# Tuning an antibody Fv against ribosomal protein uL30

An arginine wedged between another arginine and an isoleucine stood out at this site, on a strongly basic loop of the large ribosomal subunit protein uL30 from Actinomycetes. All structures and binding outcomes here were computed, and none came from an assay.

Target sequence: MSQLKITQVRSTIGARWKQRESLRTLGLRRIRHSVIREDNPQTRGLIAVVSHLVEVAPADASSAGTGGSKK

Starting Fv: VH: QVQLVQSGAEVKKPGSSVKVSCKASGGNFRIYNVHWVRQAPGQGLEWMGEIDPIFGTADYNQRFKGRVTITADESTSTAYMELSSLRSEDTAVYYCARGPTEEIPGLPGIWGQGTLVTVSS VL: DIVMTQTPLSLSVTPGQPASISCRSSQSLLYSDGSNSLHWYLQKPGQSPQLLIYEASNRLSGVPDRFSGSGSGTDFTLKISRVEAEDVGVYYCMQEGDYQFTFGQGTKLEIK

The predicted pose of the binder on its target:
Amino acid sequence: MSQLKITQVRSTIGARWKQRESLRTLGLRRIRHSVIREDNPQTRGLIAVVSHLVEVAPADASSAGTGGSKK
Amino acid sequence: QVQLVQSGAEVKKPGSSVKVSCKASGGNFRIYNVHWVRQAPGQGLEWMGEIDPIFGTADYNQRFKGRVTITADESTSTAYMELSSLRSEDTAVYYCARGPTEEIPGLPGIWGQGTLVTVSS
Amino acid sequence: DIVMTQTPLSLSVTPGQPASISCRSSQSLLYSDGSNSLHWYLQKPGQSPQLLIYEASNRLSGVPDRFSGSGSGTDFTLKISRVEAEDVGVYYCMQEGDYQFTFGQGTKLEIK
Repeated sequence: MSQLKITQVRSTIGARWKQRESLRTLGLRRIRHSVIREDNPQTRGLIAVVSHLVEVAPADASSAGTGGSKK
Repeated sequence: QVQLVQSGAEVKKPGSSVKVSCKASGGNFRIYNVHWVRQAPGQGLEWMGEIDPIFGTADYNQRFKGRVTITADESTSTAYMELSSLRSEDTAVYYCARGPTEEIPGLPGIWGQGTLVTVSS
Repeated sequence: DIVMTQTPLSLSVTPGQPASISCRSSQSLLYSDGSNSLHWYLQKPGQSPQLLIYEASNRLSGVPDRFSGSGSGTDFTLKISRVEAEDVGVYYCMQEGDYQFTFGQGTKLEIK
């Protein structure tokens, strides 16, 4: 079972209610807040709504080739 | 069971730099932020900064004005804190701490034993 | 900068009696999901700090249930229902905000 680390990197100022609701459902409260979630279609759907507000990487190093990074 | 083991005590001259290491054993190093917190003799706790190993991003307490650099090496499960331009006021015990659980991976929860850095001429 | 103020700075308690420590922040720590970014730590004599309570009221696994946290916004309280000898040390509240973590100045708890 693979997991994702999801970190909010932009504020919700100006975000639409659907984007705010997706962040809340993911458990993200503020910039720099991180959660660990299972990699499944539901989680991926939530991430897609807020893809510009978050960074996502595999929690397991063996899957790290697809992880997001700064720069 | 997770342990954070820090490098040993150091005595430094004013104007020099110190680099303290923090090696994690057990657990998944990459998902937990590592914080650095110092405590001067008889004083309270002062947050210095943190690093997110997965994304390579560090954040710093602005009171240090760019004197602090925090890095992490995933291959060795080790975080580092370097403090430059040392002053006598930098004499303190320096702690590393990582997130205590996957539920709160960014909170300082599991702490190293501390590293005494003494700055004297 | 958010300022964290603890009261009292020192507390002497007879074993078996309750203790109460207050923490006040200069800005609200309440987020839109109803959670508060306020945490409590204990540093026992000669030891590293340890996390007791996270997000105002959640006890970390392994922390005795005589410890409880409450409060919201700017005013928070840590309570110990019956103080034991092992509870001596310095208690810190700590806030986490955007890129900043700030500790209160600490409250020393002693047994008398």

H: and L: mark the binder's heavy and light chains, and residues without a prefix belong to the target. Numbering runs sequentially along each chain rather than following an antibody scheme.

That arginine, R30, initially lay against L:Y31 and formed a salt bridge with L:E96. Nearby, R29 paired with L:E55 and R32 with H:D59, while K5, on a strand, paired with H:D52. A script chose the swaps, and each round was built on and compared with the best design so far, called the template.

## Round 1: H:E102D

H:E102D ranked worse than the starting design. The glutamate, in CDR-H3, had only grazed Q3 and I36. Aspartate holds the same charge closer to the backbone and may have disturbed the loop, but the variant could not be placed reliably, so the contacts offered no explanation.

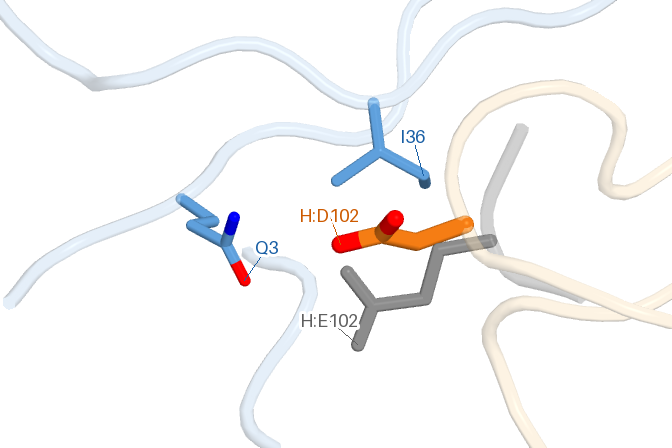
H:E102D near Q3 and I36, with the old side chain gray, the new one orange and target residues blue. In every panel, a dashed line is a polar contact in that particular model; a bond that most other predictions lack is treated as absent in the text.

## Round 2: H:E102A

H:E102A was predicted to be neutral, and the template stayed. Alanine still brushed I36, though no longer Q3. Since removing the acid cost nothing apparent, the previous penalty probably reflected something particular to aspartate rather than a need for glutamate.

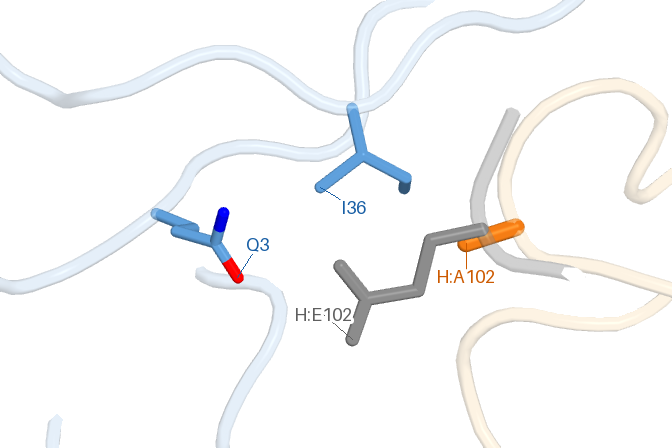
H:E102A beside target residues Q3 and I36.

## Round 3: H:N33W + L:Y31N

Predicted affinity fell with H:N33W + L:Y31N. H:N33 in CDR-H1 had hydrogen-bonded to K5, while L:Y31 in CDR-L1 had rested against R29 and R30 and hydrogen-bonded to the latter. No dependable model of the new complex emerged. Crowding by tryptophan or loss of the tyrosine ring could each have been responsible.

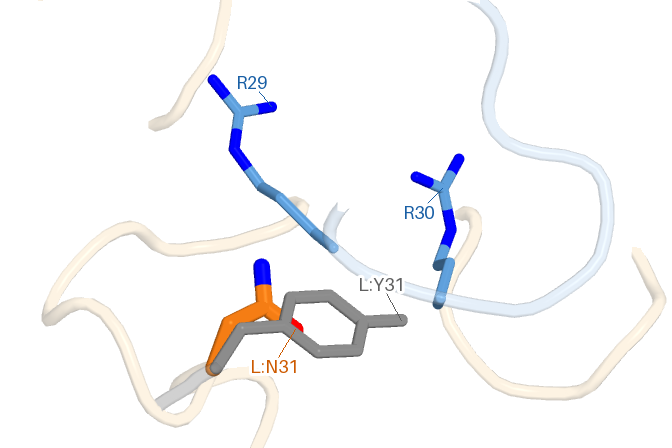
L:Y31N near R29 and R30, with the variant superimposed on the earlier design's pose.

## Round 4: L:Y31R + L:Y99M

L:Y31R + L:Y99M was expected to give a weaker binder. It removed both the ring beside R29 and R30 and the CDR-L3 ring covering I31 and R32. An arginine facing this basic loop would plausibly be repelled, but the variant's placement was uncertain and neither swap was isolated.

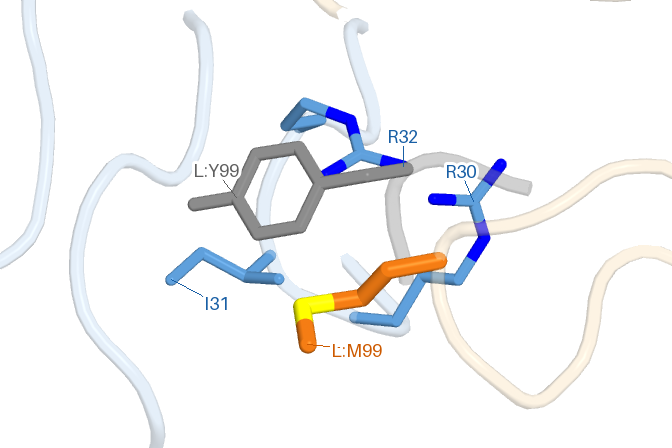
L:Y99M alongside R30, I31 and R32.

## Round 5: H:T57E + L:Y99F

H:T57E + L:Y99F was predicted to be deleterious. H:T57 in CDR-H2 had just reached R32, and L:Y99 had leaned on I31 and R32. An added acid near an arginine and a retained aromatic ring look reasonable chemically, and without a trustworthy pose the loss went unexplained.

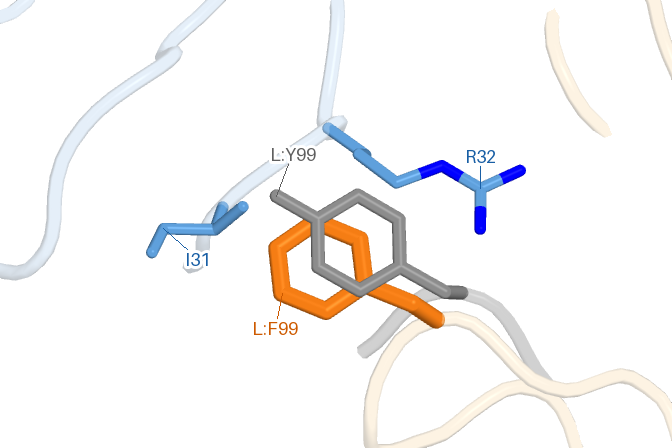
L:Y99F next to I31 and R32.

## Round 6: H:F55R + H:G106N

H:F55R + H:G106N ranked better and became the template. In CDR-H2, phenylalanine had lain against E55, V56 and A57. Arginine instead met T7, V9 and E55, giving that target acid a salt-bridge partner. In CDR-H3, glycine had made no lasting contact, whereas asparagine settled against H33 and S34 and hydrogen-bonded to the S34 backbone.

Elsewhere, the backbones of H:R30 and L:D98 gained hydrogen bonds to K5 and R32, respectively, and H:N33 lost its bond to K5. Both swaps supplied complementary polar groups, so either or both may have helped.

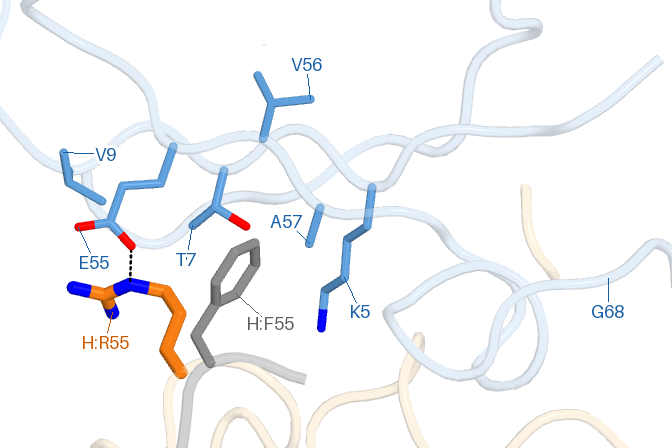
H:F55R among T7, V9, E55, V56 and A57.

## Round 7: H:N106L + L:Y99D

H:N106L + L:Y99D ranked far worse than the new template, and no credible bound arrangement was found. Leucine's side chain cannot make asparagine's hydrogen bond to the S34 backbone, and aspartate lacks the ring that L:Y99 had laid against R32. Either loss could have contributed.

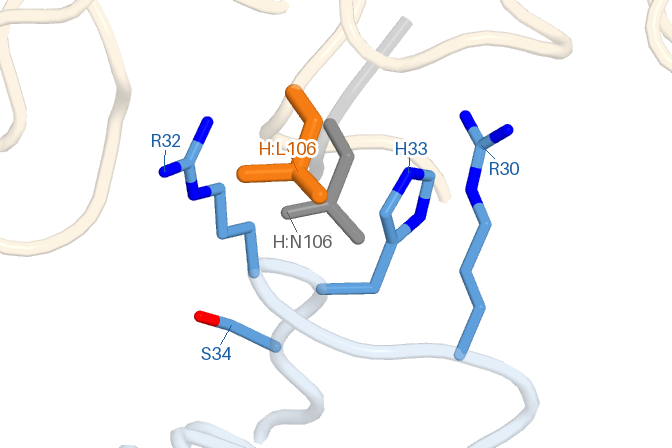
H:N106L with R30, R32, H33 and S34.

## Round 8: H:P105V + L:S32Y

Predicted affinity rose with H:P105V + L:S32Y, and both swaps were carried forward. Valine in CDR-H3 kept proline's contact with S34 and added the hydrophobic I36. In CDR-L1, serine had lacked a steady partner, but the longer tyrosine reached R29 and the helix residue R24 and hydrogen-bonded to the L28 backbone.

H:N33 regained its bond to K5, while the backbone bonds gained by H:R30 and L:D98 disappeared, as did the packing of L:E96 against R30. Broader surface coverage probably outweighed those losses, though each swap's share was unknown.

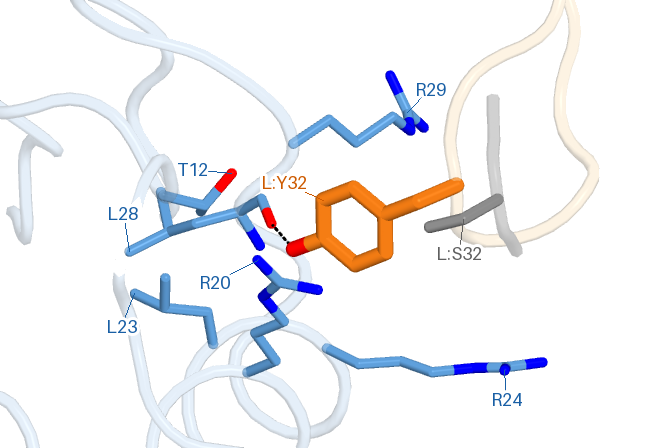
L:S32Y near R24, L28 and R29.

## Round 9: H:N106E

H:N106E alone was predicted to diminish binding sharply. Glutamate still lay against H33 and even hydrogen-bonded to it, but the packing and backbone bond to S34 were gone. An amide can donate a hydrogen bond and a carboxylate cannot, so asparagine's fit to S34 probably mattered, although the added length and charge may also have hurt.

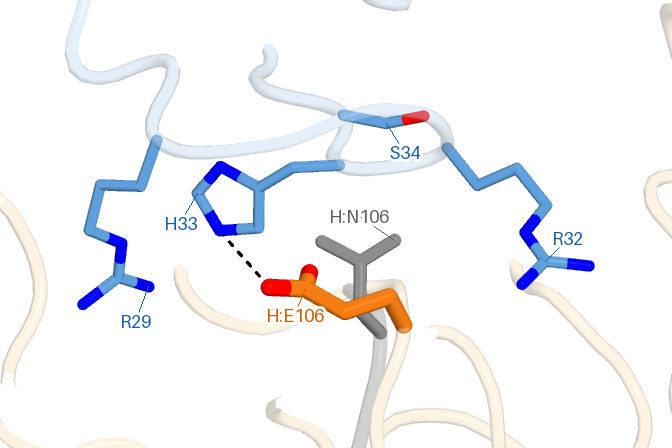
H:N106E beside H33 and S34.

## Round 10: H:N33Y + L:E96D

H:N33Y + L:E96D ranked about level with the template and was not kept. Tyrosine exchanged the bond to K5 for packing against S34 and hydrogen bonds to S34 and the R32 backbone, while the H:R30 backbone picked up K5. In CDR-L3, aspartate preserved the R30 salt bridge and bonded to R30 through its backbone, but lost glutamate's packing. The exchanges apparently balanced out.

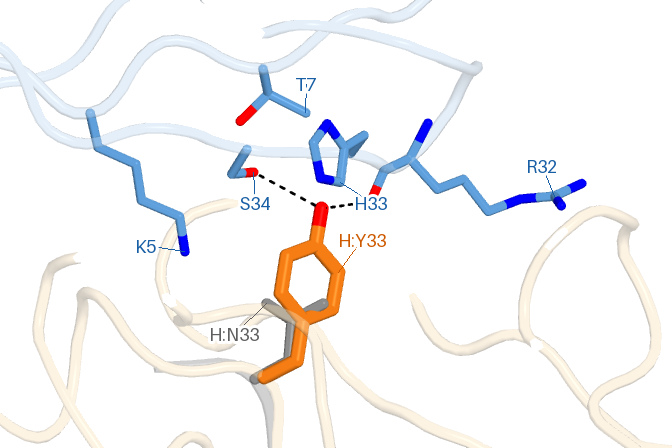
H:N33Y with K5, R32 and S34.

## Round 11: L:D98T

L:D98T was predicted to boost binding and joined the template. This CDR-L3 aspartate had made no persistent contact. Threonine nestled against I31, and its backbone hydrogen-bonded to R32. L:E96 also recovered its packing against R30, while L:Y99 let go of I31. A small, uncharged side chain with a methyl group probably suited the isoleucine better than a carboxylate had.

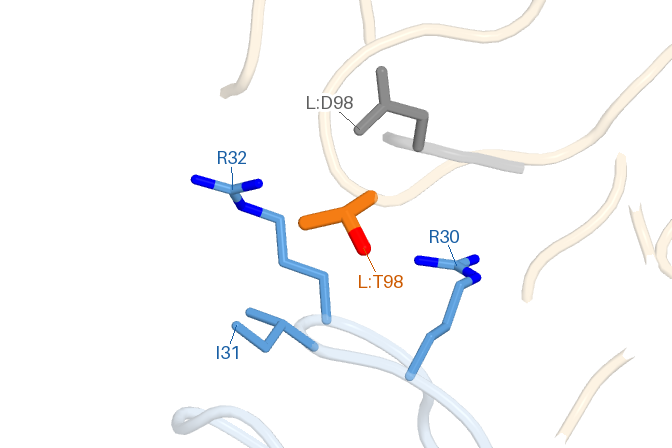
L:D98T alongside R30, I31 and R32.

## Round 12: L:E96N

With L:E96N, predicted affinity fell. Glutamate had both packed against R30 and formed a salt bridge with it, whereas asparagine only skimmed it. Given that aspartate had been tolerated in round 10, the missing charge was a likelier cause than the shorter side chain.

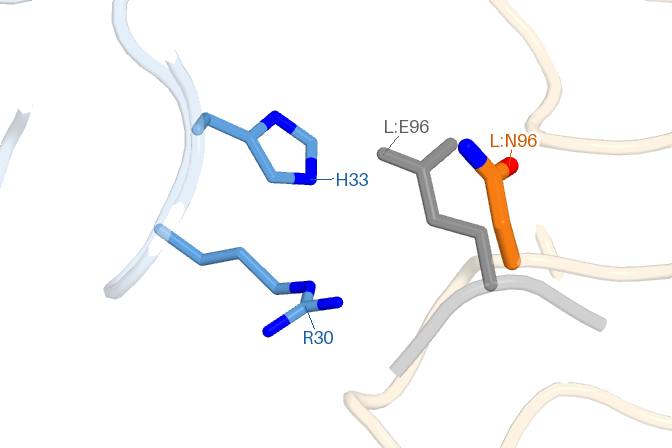
L:E96N near R30 and H33.

## Round 13: H:E102S + L:Y99P

H:E102S + L:Y99P was predicted to be neutral, leaving the template in place. Serine stayed at the fringe near I36. L:Y99 by now only grazed R32, and proline fitted more closely against I31 and R32. R30 also gained packing from L:F101 and a hydrogen bond from the L:E96 backbone, yet the added contacts brought no evident advantage.

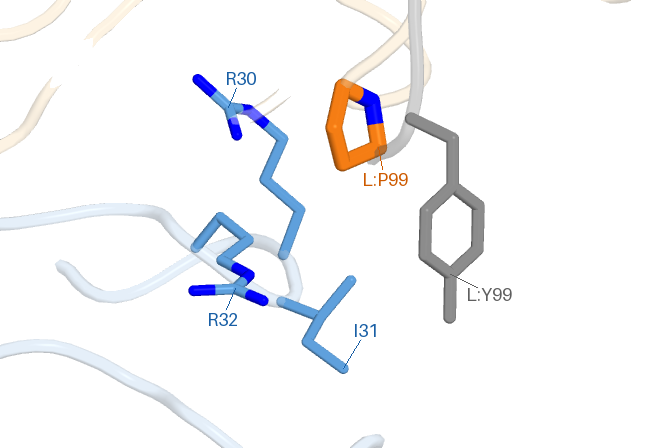
L:Y99P beside R30, I31 and R32.

## Round 14: H:E102S + L:E96N

The H:E102S + L:E96N variant was expected to be a weaker binder. Serine again just brushed I36. The asparagine's backbone hydrogen-bonded to R30, but the salt bridge and packing were lost. As in round 12, this pointed to a need for the acid, which a backbone bond apparently could not replace.

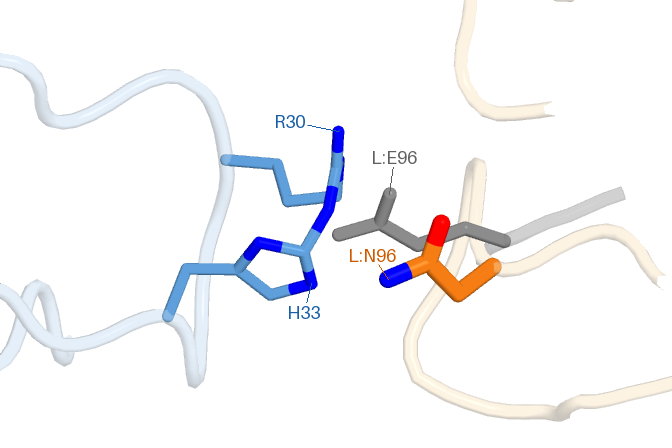
L:E96N with target residues R30 and H33.

## Round 15: L:S37A + L:Y99P

L:S37A + L:Y99P left predicted affinity essentially unchanged and was not adopted. Neither serine nor alanine at the CDR-L1 position engaged the target steadily. Proline again sat against I31 and R32, L:F101 closed in on R30, and L:Y32 added backbone-mediated hydrogen bonding with R24. Once more, a richer set of contacts did not lift the ranking.

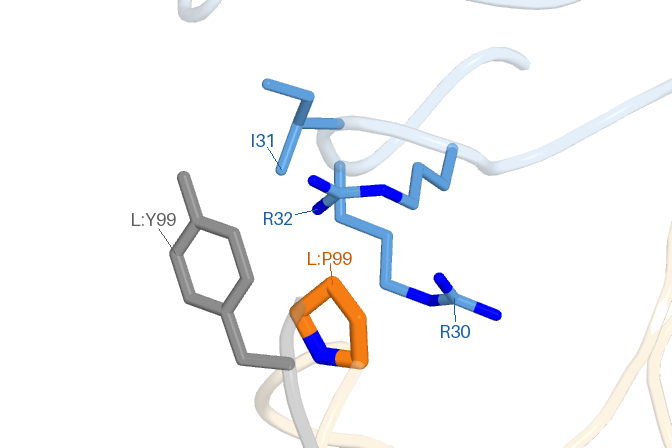
L:Y99P near the stretch from R30 to R32.

## Round 16: L:Y32F + L:F101W

L:Y32F + L:F101W ranked about the same, so the template held. Phenylalanine lost the bond to the L28 backbone but stayed against R24 and R29 and added T12. Tryptophan in CDR-L3 made only glancing contact with R30, like its predecessor. This suggested that the ring of L:Y32 mattered more than its hydroxyl.

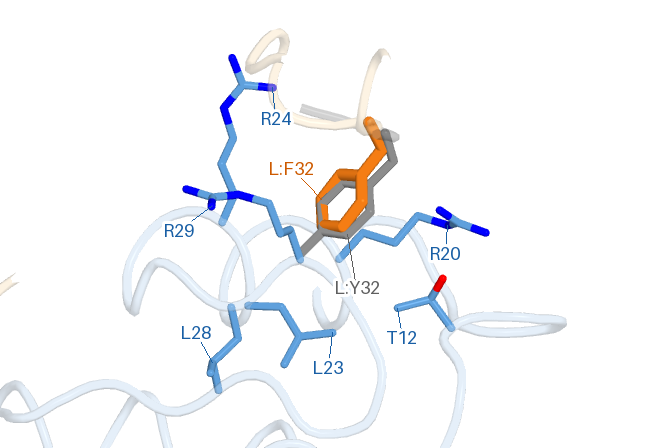
L:Y32F among T12, R24, L28 and R29.

## Round 17: H:E102S

On its own, H:E102S was predicted to be neutral and was not retained. The faint contact with I36 remained and that with Q3 vanished, as with alanine. Glutamate appeared to contribute little here.

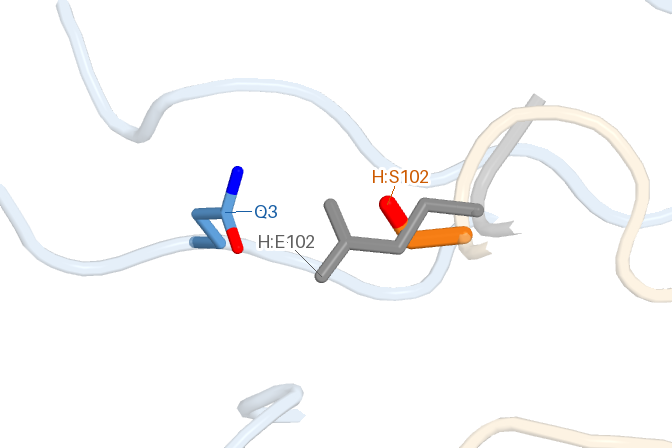
H:E102S near target residue Q3.

## Round 18: H:N28M + L:T98W

H:N28M + L:T98W ranked worse than the template. In CDR-H1, methionine gave up asparagine's hydrogen bond to the A59 backbone and scarcely reached that residue. Tryptophan kept I31 and added S11, but the backbone bond to R32 was lost. Extra nonpolar bulk seemingly failed to repay the lost hydrogen bonds, though neither swap could be singled out.

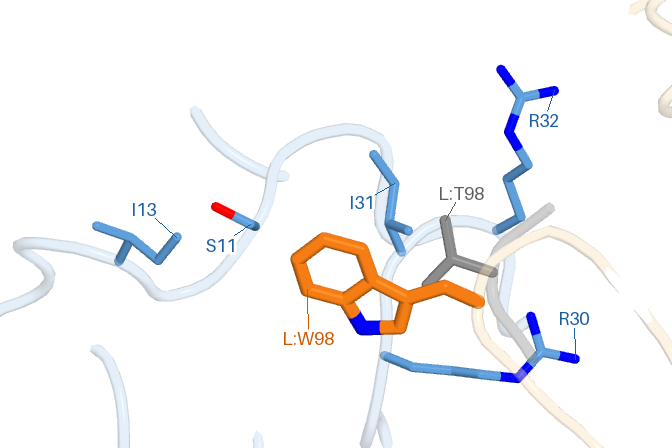
L:T98W with S11, I31 and R32.

## The best design and what the target wants

The round 11 template finished best, carrying H:F55R + H:P105V + H:G106N + L:S32Y + L:D98T. It ranked far better than the start, and its interface was predicted with moderate confidence.

Final Fv: VH: QVQLVQSGAEVKKPGSSVKVSCKASGGNFRIYNVHWVRQAPGQGLEWMGEIDPIRGTADYNQRFKGRVTITADESTSTAYMELSSLRSEDTAVYYCARGPTEEIVNLPGIWGQGTLVTVSS VL: DIVMTQTPLSLSVTPGQPASISCRSSQSLLYYDGSNSLHWYLQKPGQSPQLLIYEASNRLSGVPDRFSGSGSGTDFTLKISRVEAEDVGVYYCMQEGTYQFTFGQGTKLEIK

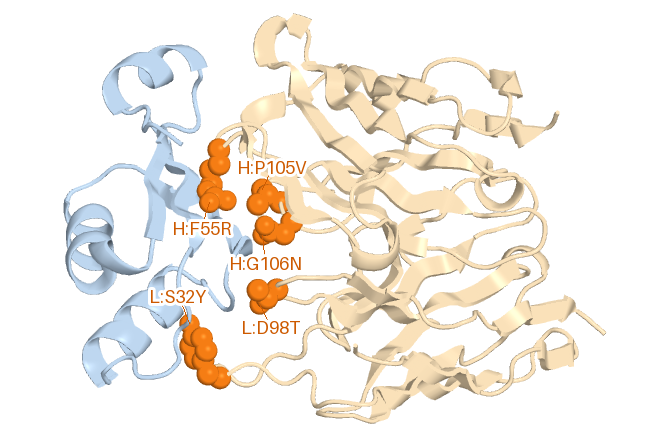
The whole final complex, with the target pale blue, the binder pale orange and side chains that differ from the start as orange spheres.

The predictions favored acids placed directly opposite the target's basic residues: L:E96 at R30, L:E55 at R29, H:D59 at R32 and H:D52 at K5, although only L:E96 was varied. Around those pairs, they favored aromatic rings at L:Y31 and L:Y32 against the arginines, and the small, uncharged L:T98 beside I31.

Along the strands, the preferred design offered an amide at H:N106 for the S34 backbone, a positive charge at H:R55 for E55, and aliphatic side chains at H:I31, H:I54 and H:V105. H:N28 and H:R30 hydrogen-bonded to the target backbone from P58 to D60. Support for H:R55, H:V105 and L:Y32 came only from paired swaps.

The models most clearly disfavored glutamate in place of H:N106 and loss of the charge at L:E96. H:E102 tolerated alanine or serine but not aspartate, and L:Y99 tolerated proline in the final template. Despite the basic site, the predictions favored negative charge where it had a definite partner, and extra contacts alone were no guarantee of a better design.